Client: Which surface does my nanobody cover? The target is a YokE-like PH domain-containing protein from Bacillaceae.

Target: MEPLAKQRCIQIKQEIGLIEKKTVETSFDLLIDKDSIIAKDERFPIKSILDISYRLKEEKAIGYLYLHTTKGVRTFHIRSEPHLFIDVFKKLRRETTEFE

Starting nanobody: QVQLVEYGGGSVQAGGYLRLSCVASGSISDIVLNGWYRQAPGKERELVASIFDESRIIYADSVKGRFTISRDNAKNTVYLQMNSLKPEDTAVYYCAALTARRPGNLYWGQGTQVTVSS

Predicted structure:
Amino acid sequence: MEPLAKQRCIQIKQEIGLIEKKTVETSFDLLIDKDSIIAKDERFPIKSILDISYRLKEEKAIGYLYLHTTKGVRTFHIRSEPHLFIDVFKKLRRETTEFE
Amino acid sequence: QVQLVEYGGGSVQAGGYLRLSCVASGSISDIVLNGWYRQAPGKERELVASIFDESRIIYADSVKGRFTISRDNAKNTVYLQMNSLKPEDTAVYYCAALTARRPGNLYWGQGTQVTVSS
Repeated sequence: MEPLAKQRCIQIKQEIGLIEKKTVETSFDLLIDKDSIIAKDERFPIKSILDISYRLKEEKAIGYLYLHTTKGVRTFHIRSEPHLFIDVFKKLRRETTEFE
Repeated sequence: QVQLVEYGGGSVQAGGYLRLSCVASGSISDIVLNGWYRQAPGKERELVASIFDESRIIYADSVKGRFTISRDNAKNTVYLQMNSLKPEDTAVYYCAALTARRPGNLYWGQGTQVTVSS
């Protein structure tokens, strides 16, 4: 099933070789469907997520997206505004709350 | 690098009140989130309240209207005012913090016991 929205996230890793320290950046997408947010092989049920917030100061700077869950906060690195992703989450959260 | 110490736990009768405080020390200049979690016997730890960037506050549905989180930045202290306490609020309460430079890792206090008797 195709996701309702996605948010590009990045991973920052420092590789330490014999000669130098190197920063490596890779990417993946957070996906959101009717039931869950999916981060690679990790799944977060929508009902366990109370809110989503972010900090993004400048374009191209590394920002942060926060999933505020009932069990803790999960943090992801972002470089783009997560407006669509958050709007979809808010809609899904309202629909889930109406059926509980 | 961040140390959190909870104060103010104890025993009260149902309908009573307690105020918890959490003092942060160490490398605290970039804390962006403070929170309170609780764990009752036989249950998973759950969010009670959090405050993000001093303005965005989240409460668990079970405590809305009864509990209030607040922060005193000058004292690096976060409070949880707990009113109209119920036996179901009995748990170990943990202070938590998140720093901007180390996303994904909450710092935790050691916990303080709150016991509410009928």

Consultant: It covers a face of β-strands and adjoining loops, with aromatic, aliphatic and charged side chains. All structures and binding effects here are computed predictions, not measurements. Numbering is sequential along each chain, with no antibody scheme. Substitutions are always in the binder, and the parent sequence is the best design so far.

Client: Binder V32 touches target R55, L33 touches target V73, and I58 lies against target L50, D51 and H68. How do V32N, L33F and I58R alter recognition?

Consultant: Predicted recognition worsens greatly, with no reliable docking. An arginine may suit the partly nonpolar patch under binder I58 poorly, but any of the three could be responsible.

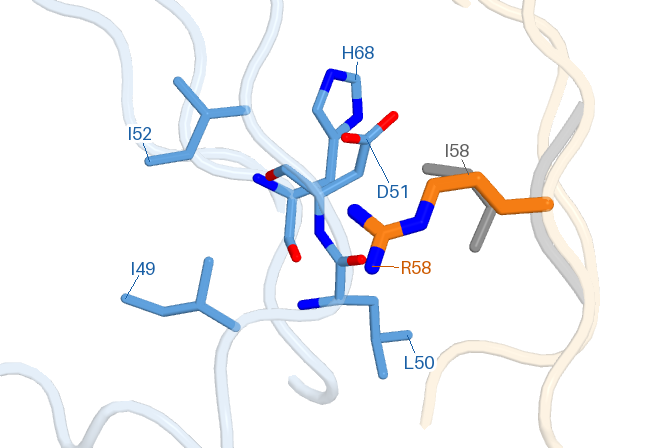
I58R overlaid on the parent's pose near target L50, D51 and H68, with the old side chain gray, the new one orange and target residues blue. Only one of the repeated predictions is pictured each time, with dashes for its possible hydrogen bonds; only those that persist from model to model count as bonds in the text.

Client: Binder L33 touches target V73, D53 forms a salt bridge with target R55, and A100 has a backbone hydrogen bond to target Y64. Does the L33I, D53F, A100E mutant bind less or more avidly?

Consultant: More avidly, as modelled, so it becomes the parent sequence. Binder I33 reaches target Y66 and H68 as well as V73. F53 rests against target R55, while E100 touches target Y64 and forms salt bridges with R55 and K57. Fuller packing and charge pairing probably help, though the credit cannot be divided.

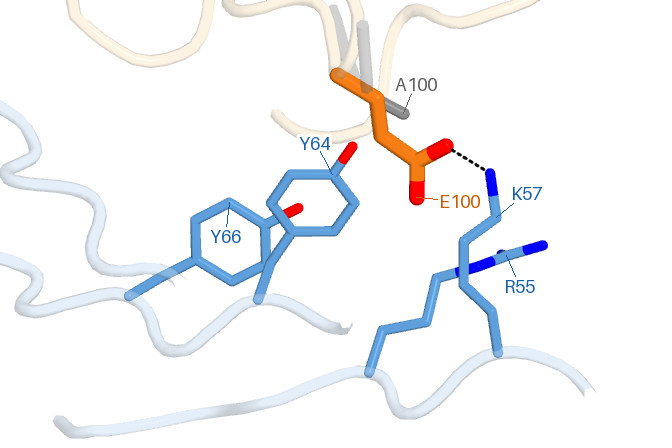
A100E beside target R55, K57, Y64 and Y66.

Client: Binder F52 meets target S53 and Y66, F53 meets target R55, and G104 has no steady partner. Do F52L, F53D and G104P improve or worsen binding?

Consultant: They are predicted to worsen it sharply, leaving no dependable pose. Two rings go and CDR3 gains a rigid proline, but the contacts do not identify a cause.

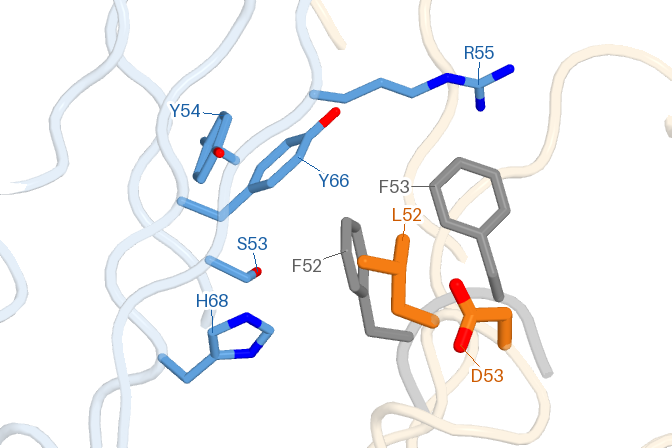
F52L and F53D near target S53, R55, Y66 and H68.

Client: Binder I33 touches target Y66, H68 and V73, F53 touches target R55, and P103 lies on target T75 with a backbone hydrogen bond. How do I33L, F53Y and P103W affect recognition?

Consultant: Predicted recognition is about unchanged, so the parent sequence stays. Binder L33 keeps only target V73, Y53 adds a hydrogen bond to target R55, and W103 trades target T75 for I12, K13 and Q14. Gains and losses may cancel.

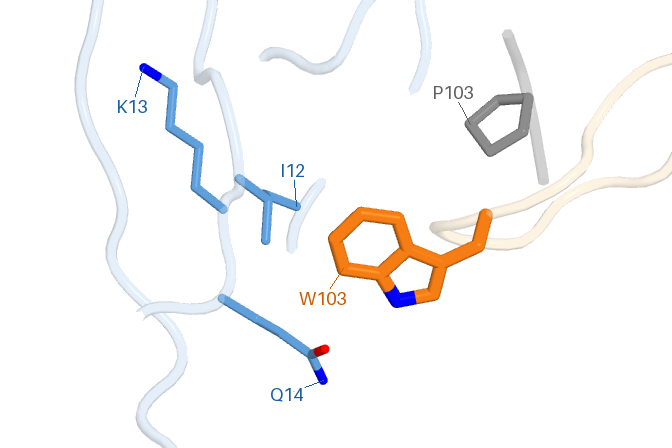
P103W near target I12, K13 and Q14, with the parent overlaid on the mutant's pose.

Client: Binder F52 meets target S53 and Y66, F53 meets target R55, and E100 pairs with target R55 and K57. Is the F52R, F53Y, E100Y mutant less or more avid?

Consultant: Far less, by prediction, with no trustworthy pose. Removing an acid and adding an arginine near the target's basic patch is a plausible cause.

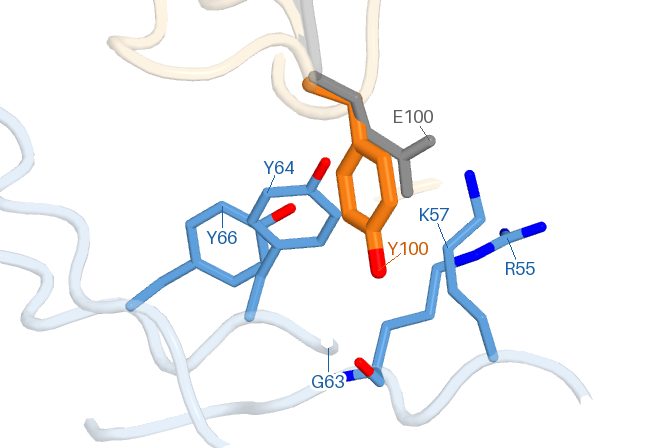
E100Y overlaid on the parent's pose near target R55, K57, Y64 and Y66.

Client: Binder D30 has no steady partner, F52 touches target S53 and Y66, and E100 bridges target R55 and K57. Do D30S, F52D and E100D help or hurt binding?

Consultant: They hurt it badly in the prediction, and docking is uncertain. Aspartate may be too short at binder position 100 and too polar at 52.

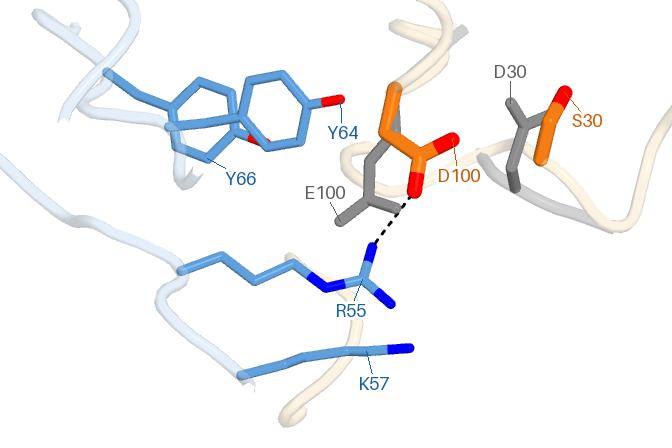
E100D and D30S, shown with target R55, K57, Y64 and Y66.

Client: Binder F52 contacts target S53 and Y66, L98 contacts target Y66 and V73, and L106 grazes target G72 and V73. What do F52E, L98R and L106V do to recognition?

Consultant: Modelled recognition falls steeply, with no convincing pose. Two charges replace nonpolar groups around target Y66, and burying them may be costly.

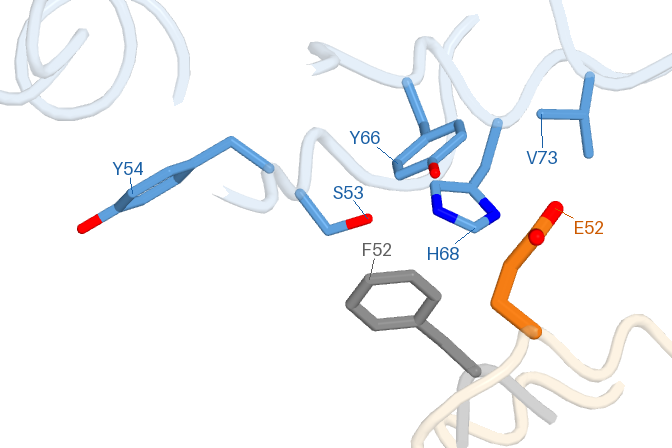
F52E near target S53, Y66, H68 and V73.

Client: Binder D30 lacks a steady partner, F53 rests on target R55, and E100 pairs with target R55 and K57. Does D30S, F53D, E100D bind less or more avidly?

Consultant: Much less avidly, the prediction says, without a settled pose. Both new aspartates complement the target's basic patch, so charge alone seems insufficient. Reach may matter too.

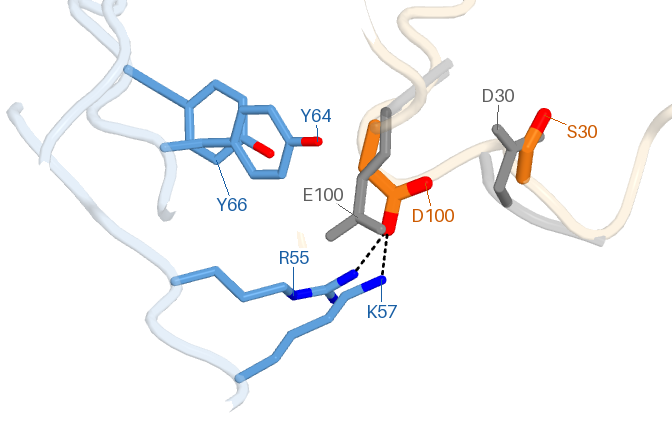
E100D and D30S, with target R55, K57, Y64 and Y66 drawn.

Client: Binder S50 brushes target H68, I58 covers target L50, D51 and H68, and E100 bridges target R55 and K57. Do S50K, I58V and E100F improve or worsen binding?

Consultant: Predicted binding worsens greatly, and no placement is reliable. Phenylalanine cannot form those salt bridges, and lysine may crowd target H68.

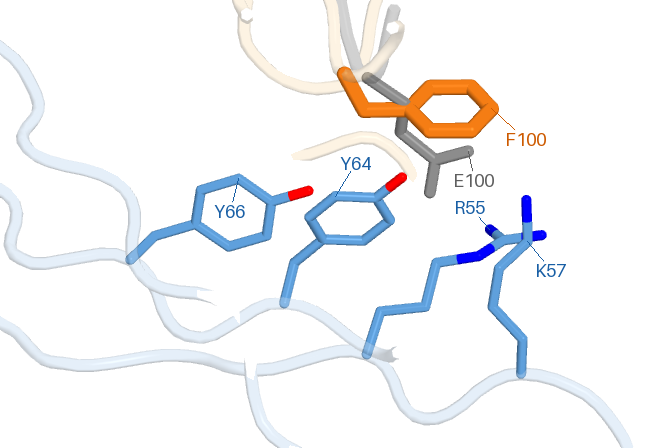
E100F overlaid on the parent's pose beside target R55, K57, Y64 and Y66.

Client: Binder I33 touches target Y66, H68 and V73, F53 touches target R55, and L106 skims target G72 and V73. Binder R56 pairs with target D51 and hydrogen-bonds to the target's I52 backbone. How do I33L, F53L, R56K and L106I alter recognition?

Consultant: Recognition is predicted to worsen. Binder L33 keeps only target V73, L53 still meets target R55, and I106 has no steady contact. K56 retains the salt bridge but loses the backbone hydrogen bond, which arginine's broader guanidinium group may be better placed to make.

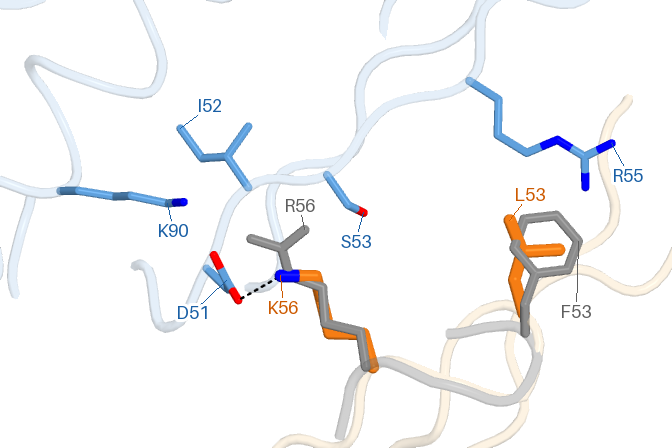
R56K and F53L near target D51, I52, S53 and R55.

Client: Binder F53 lies on target R55, R56 engages target D51 and I52, and E100 pairs with target R55 and K57. Is F53D, R56Y, E100D less or more avid?

Consultant: Far less avid in the model, with no credible pose. Tyrosine cannot form a salt bridge with target D51, though both aspartate substitutions have already appeared together in a poor mutant.

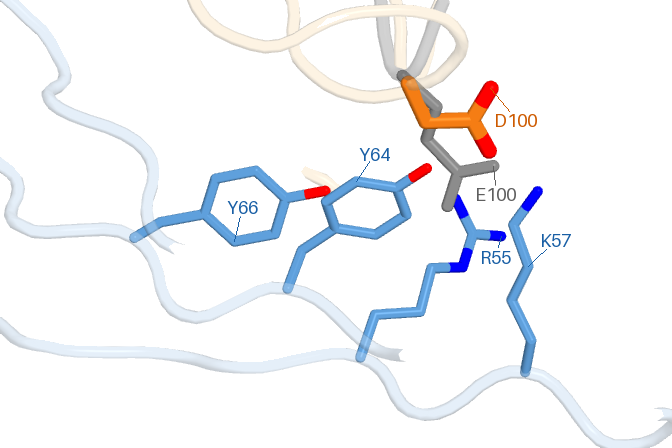
E100D near target R55, K57, Y64 and Y66.

Client: Binder I33 meets target Y66, H68 and V73, F52 meets target S53 and Y66, R56 engages target D51 and I52, and P103 meets target T75. Do I33V, F52W, R56Y and P103L improve or worsen binding?

Consultant: They are expected to worsen it severely, with docking unresolved. The pairing with target D51 is removed again, and tryptophan may be too bulky.

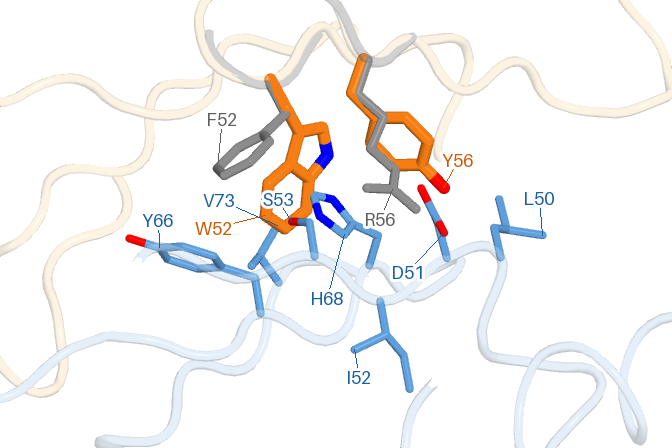
F52W and R56Y overlaid on the parent's pose near target D51, I52, S53, Y66 and H68.

Client: Binder F52 touches target S53 and Y66, L98 touches target Y66 and V73, and E100 bridges target R55 and K57. How do F52N, L98D and E100Q change recognition?

Consultant: Predicted recognition is much worse, with no firm pose. The mutant loses nonpolar cover for target Y66 and the charge facing R55 and K57, and either could matter.

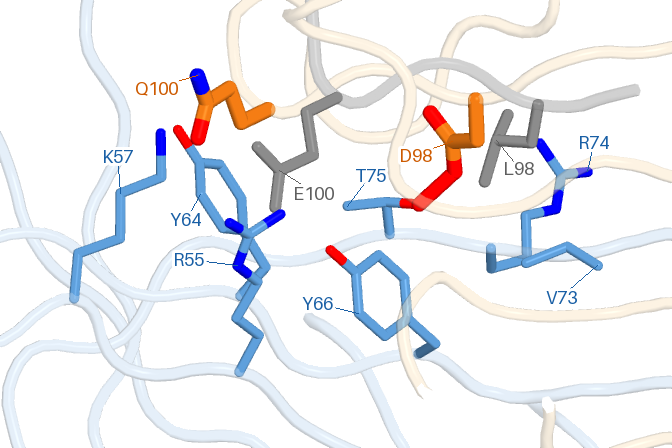
E100Q and L98D near target R55, K57, Y66 and V73.

Client: Binder I33, F52 and L98 surround target Y66, while I58 lies on target L50, D51 and H68. Does I33M, F52K, I58K, L98F bind less or more avidly?

Consultant: Much less avidly, as computed, and its placement is uncertain. Two lysines enter largely nonpolar contacts, where shedding their water is probably expensive.

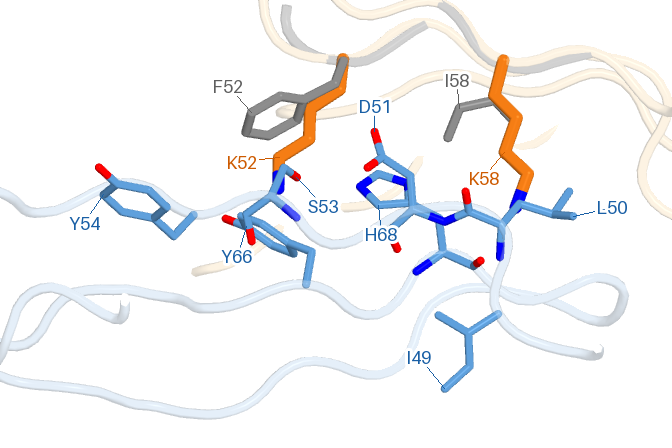
I58K and F52K overlaid on the parent's pose near target L50, D51, Y66 and H68.

Client: Binder F52 contacts target S53 and Y66, F53 contacts target R55, and S55 and R101 have no steady partners. Do F52L, F53D, S55G and R101T improve or worsen binding?

Consultant: They improve predicted binding, giving a new parent sequence. Binder L52 rests on target H68 and D53 regains its salt bridge with target R55, while G55 and T101 make no steady contact. F52L and F53D fared badly alongside G104P, so context matters. Glycine may ease the CDR2 turn, and losing R101 may reduce repulsion from the basic patch.

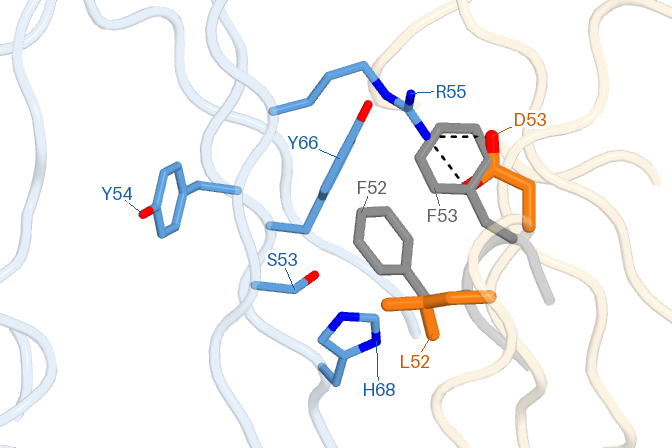
F52L and F53D beside target S53, R55, Y66 and H68.

Client: Binder N34 and R102 have no steady partners, and G104 just grazes target T75. How do N34M, R102L and G104P alter recognition?

Consultant: Predicted recognition improves greatly, and this becomes the parent sequence. Binder L102 settles against target I62, Y64 and H77, P104 against target T75 and H77, and M34 makes no steady contact. Binder E100 gains a hydrogen bond to target Y66, and T101 a backbone one to target Y64. Leucine plausibly covers a nonpolar patch while proline steadies the loop. G104P's earlier poor showing evidently depends on the surrounding sequence.

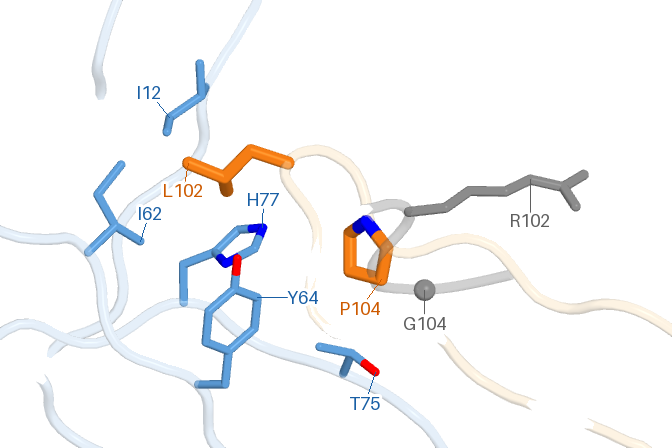
R102L and G104P near target I62, Y64, T75 and H77, with the parent overlaid on the mutant's pose.

Client: Binder I58 covers target L50, D51 and H68, while I57 and N105 have no steady partners. Is I57T, I58V, N105E less or more avid?

Consultant: About equally avid, by prediction, so the parent sequence stays. Binder V58 keeps the same partners, and T57 and E105 gain none. A new salt bridge from binder D61 to target R93 may offset lost CDR3 contacts with target Y64 and H77.

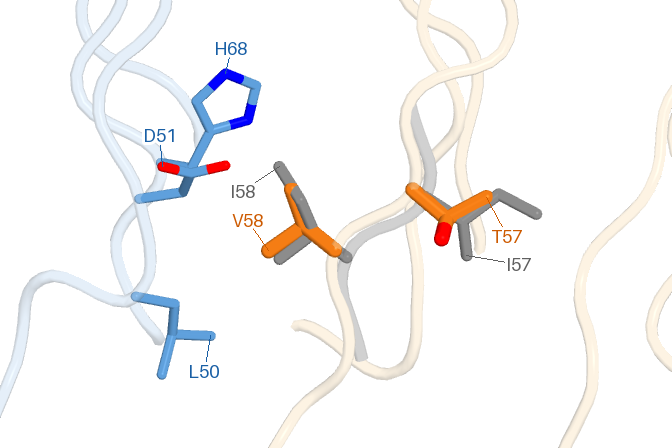
I58V and I57T, shown with target L50, D51 and H68.

Client: Binder L52 touches target H68, E100 engages target R55, K57, Y64 and Y66, and L102 touches target I62, Y64 and H77. Do L52H, E100L and L102F improve or worsen binding?

Consultant: They worsen it greatly in the prediction, with no dependable pose. Leucine cannot replace glutamate's salt bridges or hydrogen bond, and the two new rings may fit poorly.

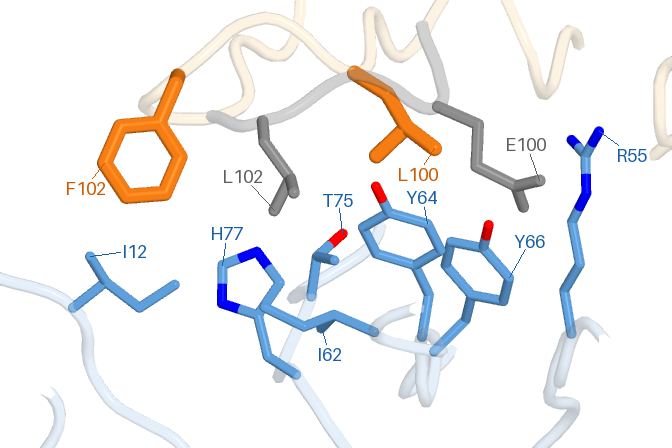
E100L and L102F near target R55, I62, Y64, Y66 and H77.

Client: Which design is best overall?

Consultant: The one carrying L33I, N34M, F52L, S55G, A100E, R101T, R102L and G104P, with binder position 53 back at aspartate. It is predicted to bind far better than the start, with a confidently modelled interface.

Final sequence: QVQLVEYGGGSVQAGGYLRLSCVASGSISDIVIMGWYRQAPGKERELVASILDEGRIIYADSVKGRFTISRDNAKNTVYLQMNSLKPEDTAVYYCAALTETLPPNLYWGQGTQVTVSS

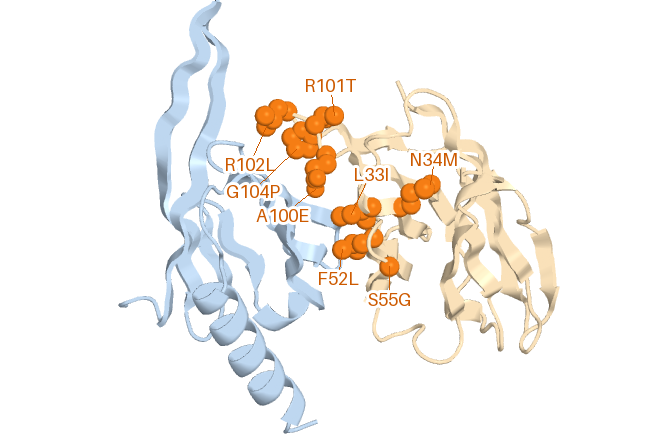
The final complex, with the target pale blue, the binder pale orange and side chains that differ from the start as orange spheres.

Client: What does this target want from a binder?

Consultant: The predictions favor nonpolar packing flanked by matched charges. Binder I33, L52, I58 and L98 cover target L50, Y66, H68 and V73, with valine apparently tolerated at 58. Binder L102 and P104 extend that cover to target I62, Y64, T75 and H77. Binder E100 faces target R55 and K57, supported by D53, though position 53 also accepts an aromatic ring. Binder R56 engages target D51 and the I52 backbone, and framework E44 pairs with target K71.

The predictions argue against charges at binder positions 52, 58 and 98, against replacing R56, and against shortening or neutralising E100. Every substitution comes in a group, so these preferences are inferences about combinations.